A binder for this site has to cover aromatic and aliphatic side chains spread over strands, loops and a helix, while accommodating the charged and polar groups that lie among them. The target is a nuclear transport factor 2 family protein from Gammaproteobacteria. Nothing here is measured experimentally: structures and binding effects alike are computational predictions.

Target sequence: MKRPQPGPSVIFRSLLLAAAATLAACGQTLTVEQQVIATIRQMEEKIENGERRPFMEYISEDFTGQDGRMTRDEVRALVVMQLNRHHRLHAQLFPIFVTETGEGRAEARFRALITGGPGWFPERGQVYDFETSWRDEGGDWLLEAASWDPVPLDEALDAL

Starting design, a 63-residue minibinder: MTREEILETFHEAKREAKKAIKEGAPGEKILYYLSLTSLAFNAYVYGHKPALERLERFLEEAQ

Predicted structure:
Amino acid sequence: MKRPQPGPSVIFRSLLLAAAATLAACGQTLTVEQQVIATIRQMEEKIENGERRPFMEYISEDFTGQDGRMTRDEVRALVVMQLNRHHRLHAQLFPIFVTETGEGRAEARFRALITGGPGWFPERGQVYDFETSWRDEGGDWLLEAASWDPVPLDEALDAL
Amino acid sequence: MTREEILETFHEAKREAKKAIKEGAPGEKILYYLSLTSLAFNAYVYGHKPALERLERFLEEAQ
Repeated sequence: MKRPQPGPSVIFRSLLLAAAATLAACGQTLTVEQQVIATIRQMEEKIENGERRPFMEYISEDFTGQDGRMTRDEVRALVVMQLNRHHRLHAQLFPIFVTETGEGRAEARFRALITGGPGWFPERGQVYDFETSWRDEGGDWLLEAASWDPVPLDEALDAL
Repeated sequence: MTREEILETFHEAKREAKKAIKEGAPGEKILYYLSLTSLAFNAYVYGHKPALERLERFLEEAQ
């Protein structure tokens, strides 16, 4: 209820952010983990706004889904079908765990609750465990592989 | 919302989700509290403006 008093770490973080802004030549200090998480969050935003083409732009032309059973075009078709079938889709991402797997390559694992309905109040939903593989192409992380498996609702909170 | 309020929301929503699951509540209730738990977690842990805005919109619409 009562907000804790800000400590020295709060002030220090603010100063570091300002200093980072003035070091524009080095430009960035984000870790691979932070970069991949930011990318996944952008994809979440695009799908929630119904921005199908921007969403698909994060997906590599070489993408394979569900251990090779789905192509990039089939993912596009799935996304189109779901957005036509529901007024809105919402994706609620559970903690995202990122592992660097090589130079410019990473895996990200996370649980997500996908819901649909005419507003924010969910009428239908399914929890999935996602396993994803990413490649950095010129500062842009692209999704190269993904698999997803349903999770029973009574097990969904185990990841929180 | 303040960070303290977000954290309180997270704990309350998680508690309500667990209770709803244990009691065999309707799926819509379980989905509501799972959604709220995740939204509060993301707003608290990641702290960026879009995450907070999503939490606030969700709470406003639920009222």

The binder's second helix supplies most of the starting interface, running from target P122 and L153 past Q92 and F94 to R41. The first helix lies along the target's C-terminal end, and the third meets target W120. Every mutation is in the binder, and each mutant is compared with the working design, the best-ranked sequence up to that point.

Y32->L with R54->K ranks better, and both mutations enter the working design. Binder L32 rests on target F121 as the tyrosine did. The old arginine pairs with target E44 and E48 but also sits near the positive charge of target R41. The lysine keeps the E48 salt bridge, hydrogen-bonds to target H90 and no longer crowds R41. Less repulsion may contribute, though the effects of the two mutations cannot be separated.

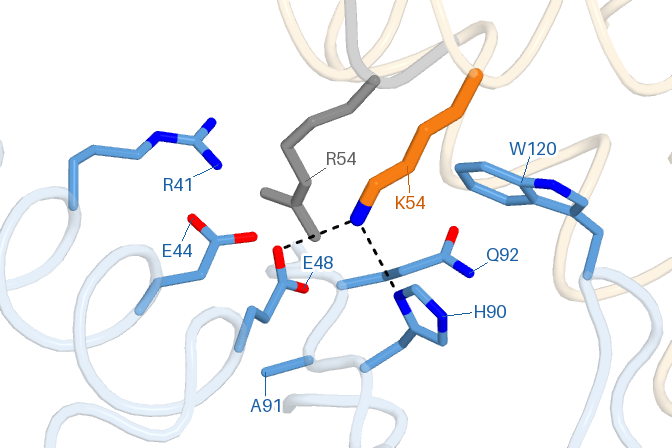
R54->K, with the old side chain in gray, the new one in orange, and target residues including R41, E44, E48 and H90 in blue. These views use one predicted model apiece and draw its polar contacts as dashes; a bond that most other predictions lack is treated as absent in the text.

F58->M is predicted to be harmless, with no gain, so the working design keeps F58. Both side chains reach from the third helix to target W120, which suggests that a flexible nonpolar chain can stand in for the ring.

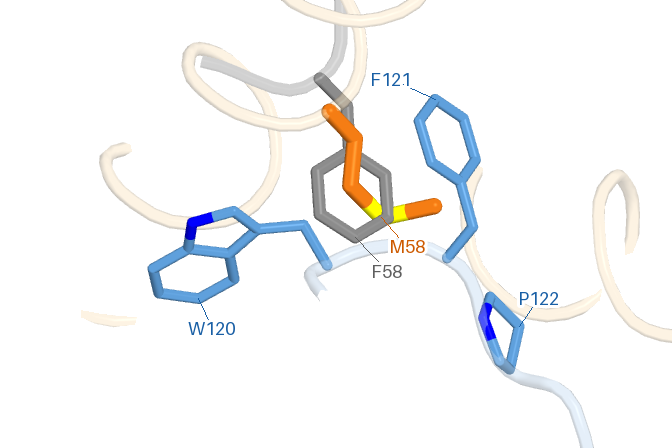
F58->M beside target W120, F121 and P122.

With L31->A and E61->W together, computed binding goes down sharply, and the pair is dropped. In the working design, binder L31 nestles against target P122, R124, G125 and L153, while binder E61 touches target F121. The mutant cannot be placed reliably on the target, so its contacts are unknown. Lost leucine packing, the bulk of the tryptophan, or both could be responsible.

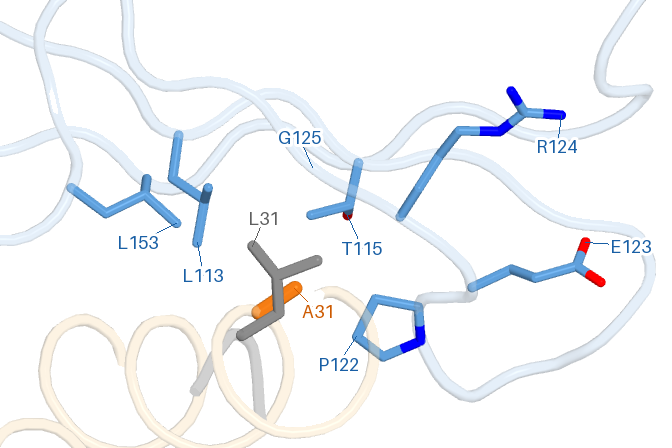
L31->A among target residues including P122, R124, G125 and L153.

K18->E leaves the ranking about level and is not kept. The lysine, on the first helix, leans on target L157, whereas the glutamate only grazes it. Since even a charge reversal makes little difference, this position appears peripheral.

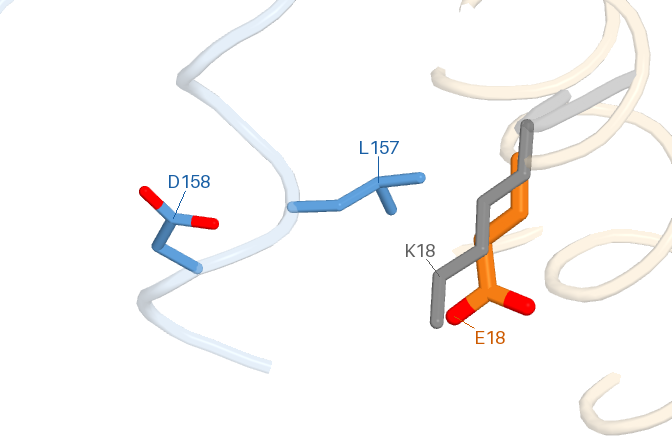
K18->E near target L157 and D158.

The S38->V mutant is expected to be a much stronger binder and becomes the working design. The serine, midway along the second helix, hydrogen-bonds to target Q92. Valine gives up that bond but stays against Q92 and also reaches target F94. Nonpolar packing beside the aromatic ring seems to be worth more than the hydrogen bond, perhaps because a hydroxyl must shed water to enter the interface.

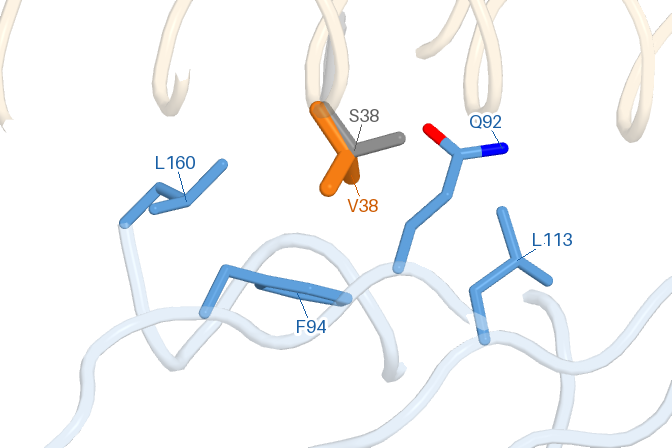
S38->V with target Q92, F94, L113 and L160.

Combining V38->A with F41->D ranks far worse, and neither is carried forward. The alanine still meets target Q92 and F94, with less surface to offer. Binder F41 covers target F94, P95 and L160, of which the aspartate retains only L160. Placing a carboxylate against this nonpolar patch is probably costly, but this mutant alone cannot apportion the loss.

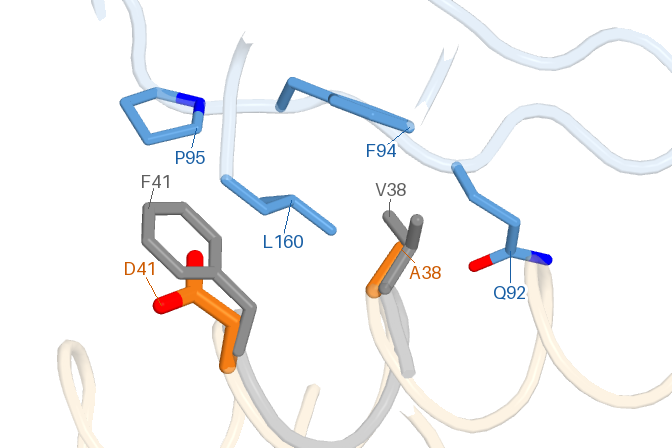
F41->D and V38->A facing target Q92, F94, P95 and L160.

S35->R is predicted to be very harmful, so S35 stays. The small serine on the second helix only brushes target Q92, L113, T115 and P122. Arginine presses against target H90, Q92 and P122 and hydrogen-bonds to T115 and the W120 backbone. Meanwhile, binder F41 loses target F94, and binder N42 loses its hydrogen bond to target R41. The long, charged side chain may be making room for itself at the expense of its neighbors.

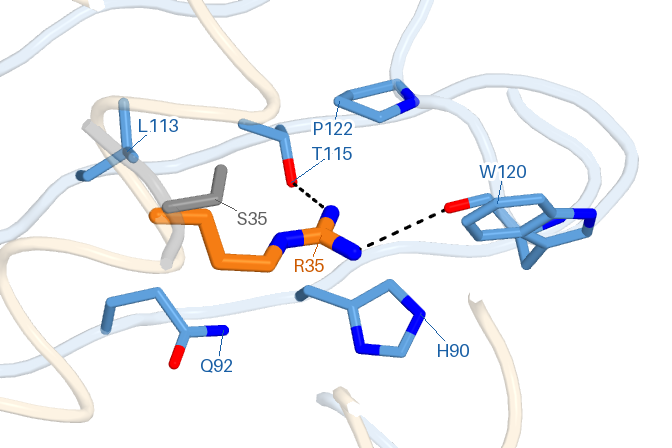
S35->R amid target H90, Q92, T115, W120 and P122.

Computed binding holds steady with V38->M, and the valine remains. Methionine keeps the contacts with target Q92 and F94 and extends to L160, while binder K14 loses its hydrogen bond to that residue's backbone. There appears to be room for a longer nonpolar side chain, without a net benefit.

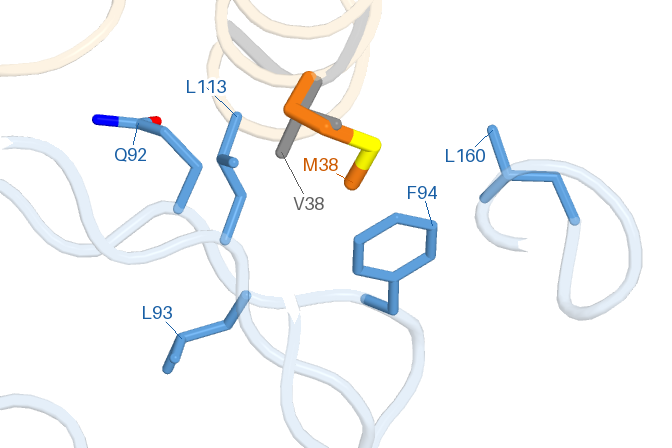
V38->M near target Q92, F94 and L160, with the old binder laid onto the new pose.

G27->E is predicted to be helpful and joins the working design. Glycine, near the start of the second helix, makes no lasting contact with the target, whereas glutamate lies against target L153. No salt bridge appears, so the gain may come from packing by the side chain's methylene groups, or from glutamate's greater preference for a helix.

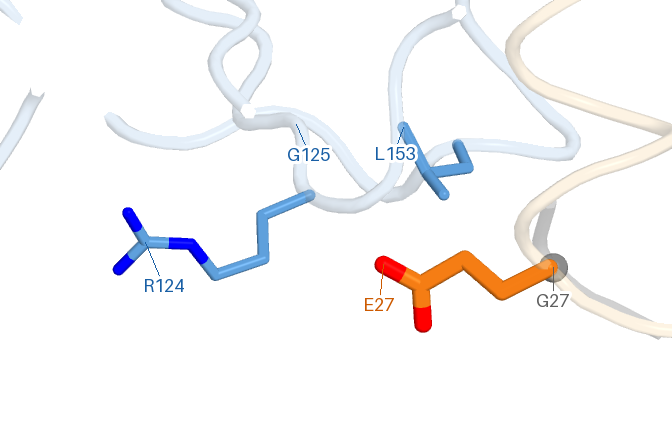
G27->E next to target R124, G125 and L153.

L31->W ranks worse and is set aside. Tryptophan keeps the leucine's partners, target P122, R124, G125 and L153, and spreads onto L113, T115, Q126 and V127. Binder E27, however, loses its contact with target L153. The indole may be too bulky to settle well here, even though it touches more of the target.

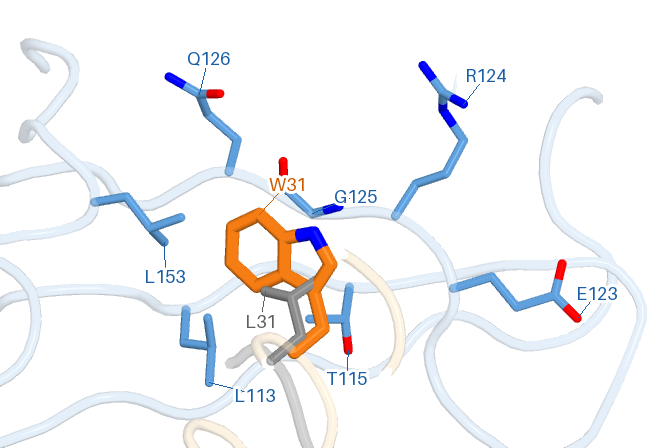
L31->W among target residues including L113, T115, R124, Q126 and L153.

F41->Y makes no appreciable difference to predicted binding, and F41 is retained. Tyrosine covers target F94, P95 and L160 just as phenylalanine does. The shared ring presumably does the work, with the hydroxyl merely tolerated.

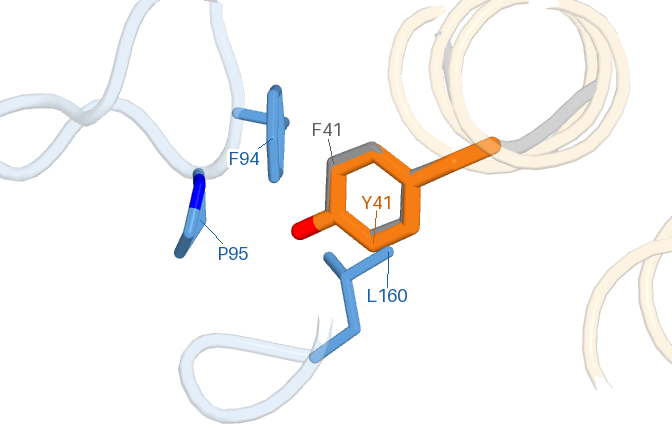
F41->Y against target F94, P95 and L160.

F58->M, now made in the working design that carries V38 and E27, again ranks about the same and is not adopted. Here the phenylalanine lies against target W120 and F121, while methionine only skims these and P122. Loosening this contact seems to cost little.

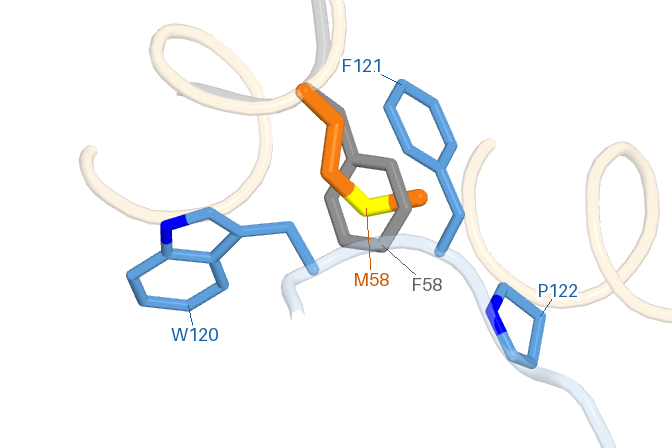
F58->M alongside target W120, F121 and P122.

F58->Y is predicted to be neutral, leaving the working design unchanged. Tyrosine preserves the contacts with target W120 and F121 and adds P122. Covering more of this target loop from position 58 brings no evident reward.

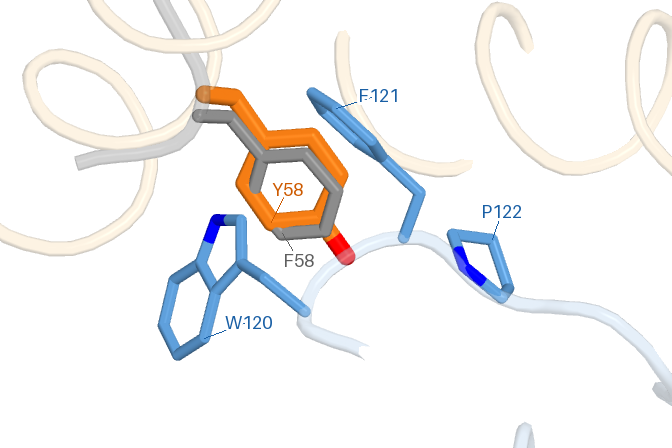
F58->Y beside target W120, F121 and P122.

F41->A with Y46->W is expected to give a much weaker binder, and both are discarded. Alanine no longer holds target F94, P95 or L160. At the end of the second helix, the tyrosine's hydrogen bond to the backbone of target I96 gives way to tryptophan packing against target I37, R41 and P95. Losing the ring at binder position 41 is a plausible cause, consistent with the mutant containing F41->D, but in both cases a second mutation is present.

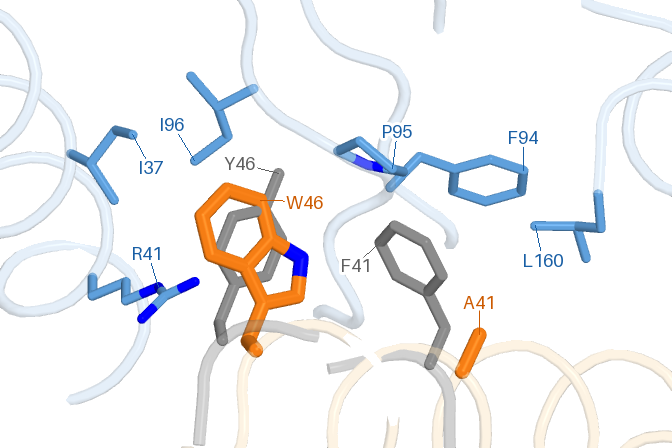
Y46->W and F41->A with target I37, R41, F94, P95, I96 and L160.

The ranking hardly moves with F58->V, which is not taken up. Valine keeps the contact with target F121 and lets go of W120, which binder K54 now touches. Together with the methionine and tyrosine mutants, this suggests that position 58 needs neither a ring nor a particular size.

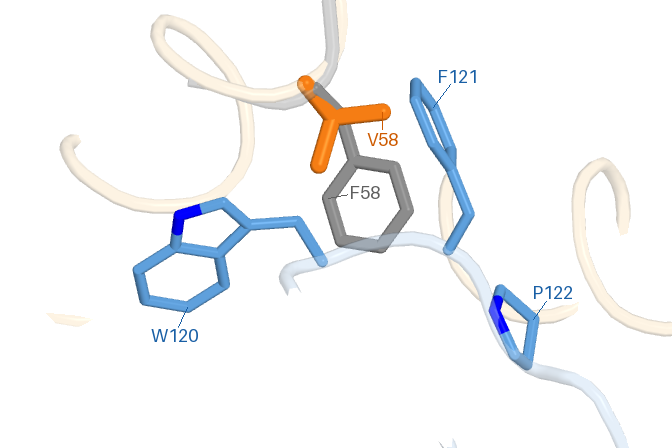
F58->V near target W120, F121 and P122.

Computed binding goes down with K54->N, so the lysine stays. From the third helix, it forms a salt bridge with target E48 and a hydrogen bond with H90. The shorter, neutral asparagine makes neither and rests on target W120 instead, and binder N42 also loses its bond to target R41. Both reach and positive charge probably matter here.

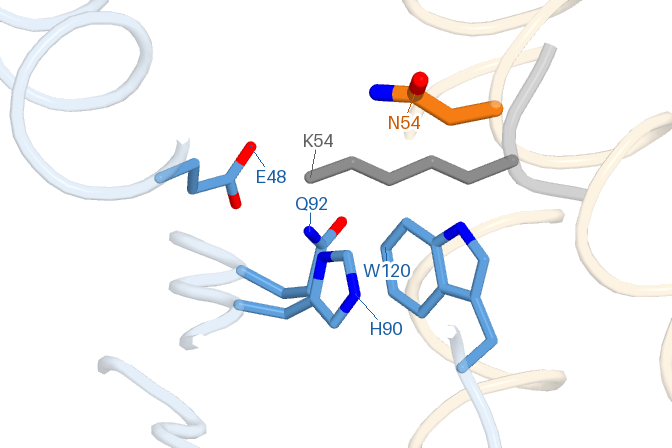
K54->N with target E48, H90, Q92 and W120.

The H48->D and F58->M pair ranks worse and is not kept. Binder H48, in a loop, lies against target R41, and aspartate turns that contact into a salt bridge. Yet binder N42 loses its hydrogen bond to the same arginine, and binder Y46 loses its bond to the target I96 backbone. The methionine keeps target W120 but not F121. Because F58->M alone is neutral in this working design, H48->D is the likelier cause, perhaps by disturbing the surrounding hydrogen bonds.

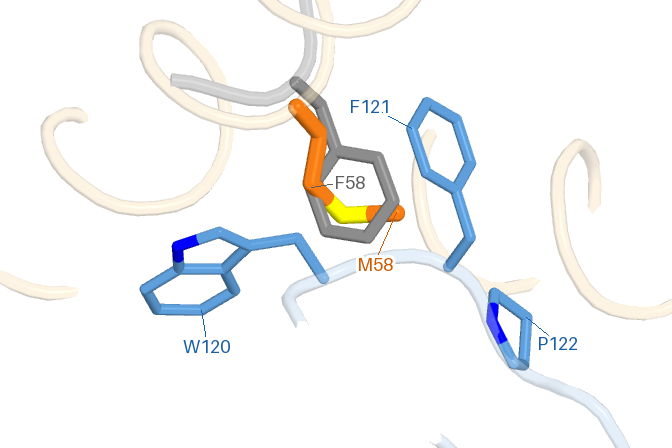
F58->M shown with target W120, F121 and P122.

T37->I is predicted to be harmful, and the threonine is retained. On the second helix, it touches target L157, whereas isoleucine meets target L160. Binder F10 then loses L160 and binder L34 loses target A156, although other contacts form nearby. The larger side chain may unsettle packing around the target's C-terminal end, but the contacts give no clear explanation.

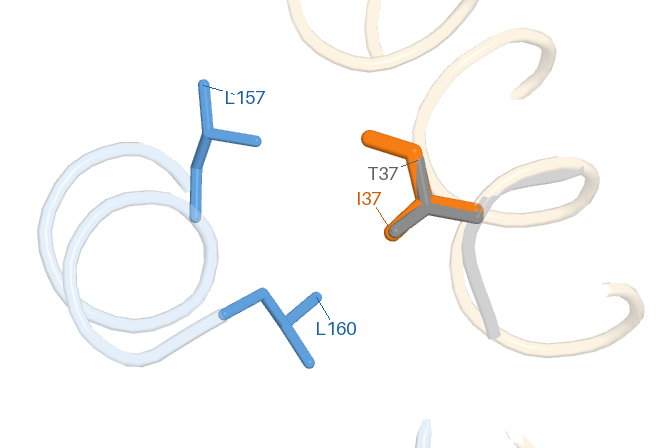
T37->I near target L157 and L160.

V38->A on its own ranks far worse, so V38 stays. Alanine still touches target Q92 and F94, but binder F41 loses its contact with F94. Since valine and methionine rank alike, and serine and alanine each fall far below valine, the position seems to require enough nonpolar bulk. This mutation could also account for much of the loss seen when it accompanies F41->D.

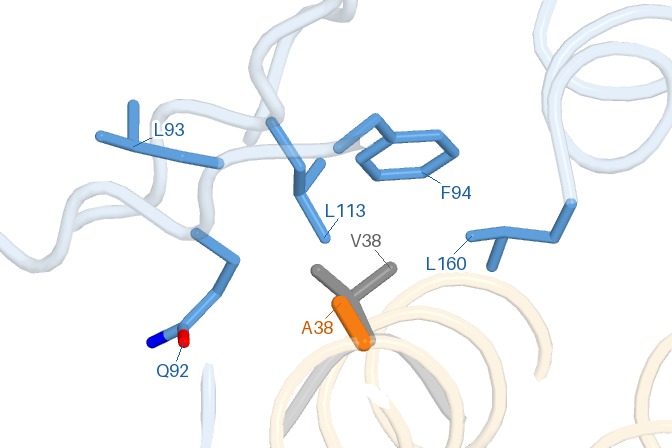
V38->A facing target Q92, L93, F94, L113 and L160.

The best design of the series carries Y32->L, R54->K, S38->V and G27->E. It ranks far better than the start, and its interface is predicted with confidence.

Final sequence: MTREEILETFHEAKREAKKAIKEGAPEEKILLYLSLTVLAFNAYVYGHKPALEKLERFLEEAQ

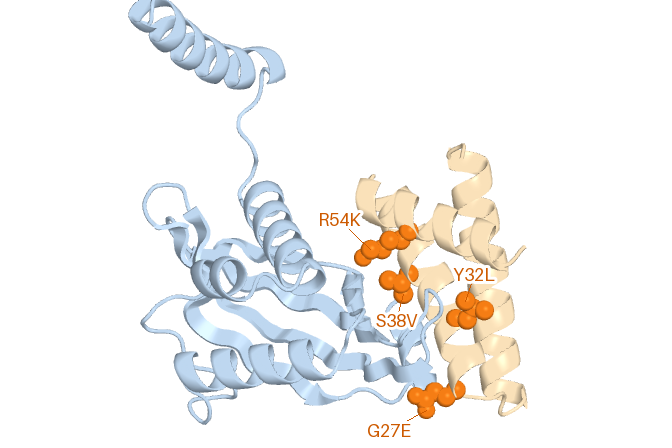
The whole final complex, with the target in pale blue, the binder in pale orange, and side chains that differ from the start as orange spheres.

The predictions favor a second helix that presents well-fitted nonpolar side chains to this target. Binder position 38 needs the bulk of valine or methionine against target Q92 and F94. Position 41 does equally well with phenylalanine or tyrosine over target F94, P95 and L160, and position 31 prefers leucine to tryptophan between target P122 and L153. Shrinking either of these two looks risky, although that evidence comes only from double mutants.

Around this core, the predictions favor glutamate over glycine at binder position 27, against target L153, and a lysine at 54 that reaches target E48 and H90. The hydrogen bonds from binder N42 to target R41 and from binder Y46 to the target I96 backbone appear worth preserving, while binder positions 18 and 58 tolerate the changes tried. The binder substitutions to avoid are serine or alanine at 38, arginine at 35, tryptophan at 31, isoleucine at 37, asparagine at 54 and probably aspartate at 48. At this site, an added contact or salt bridge is not expected to help if it displaces the packing and hydrogen bonds around it.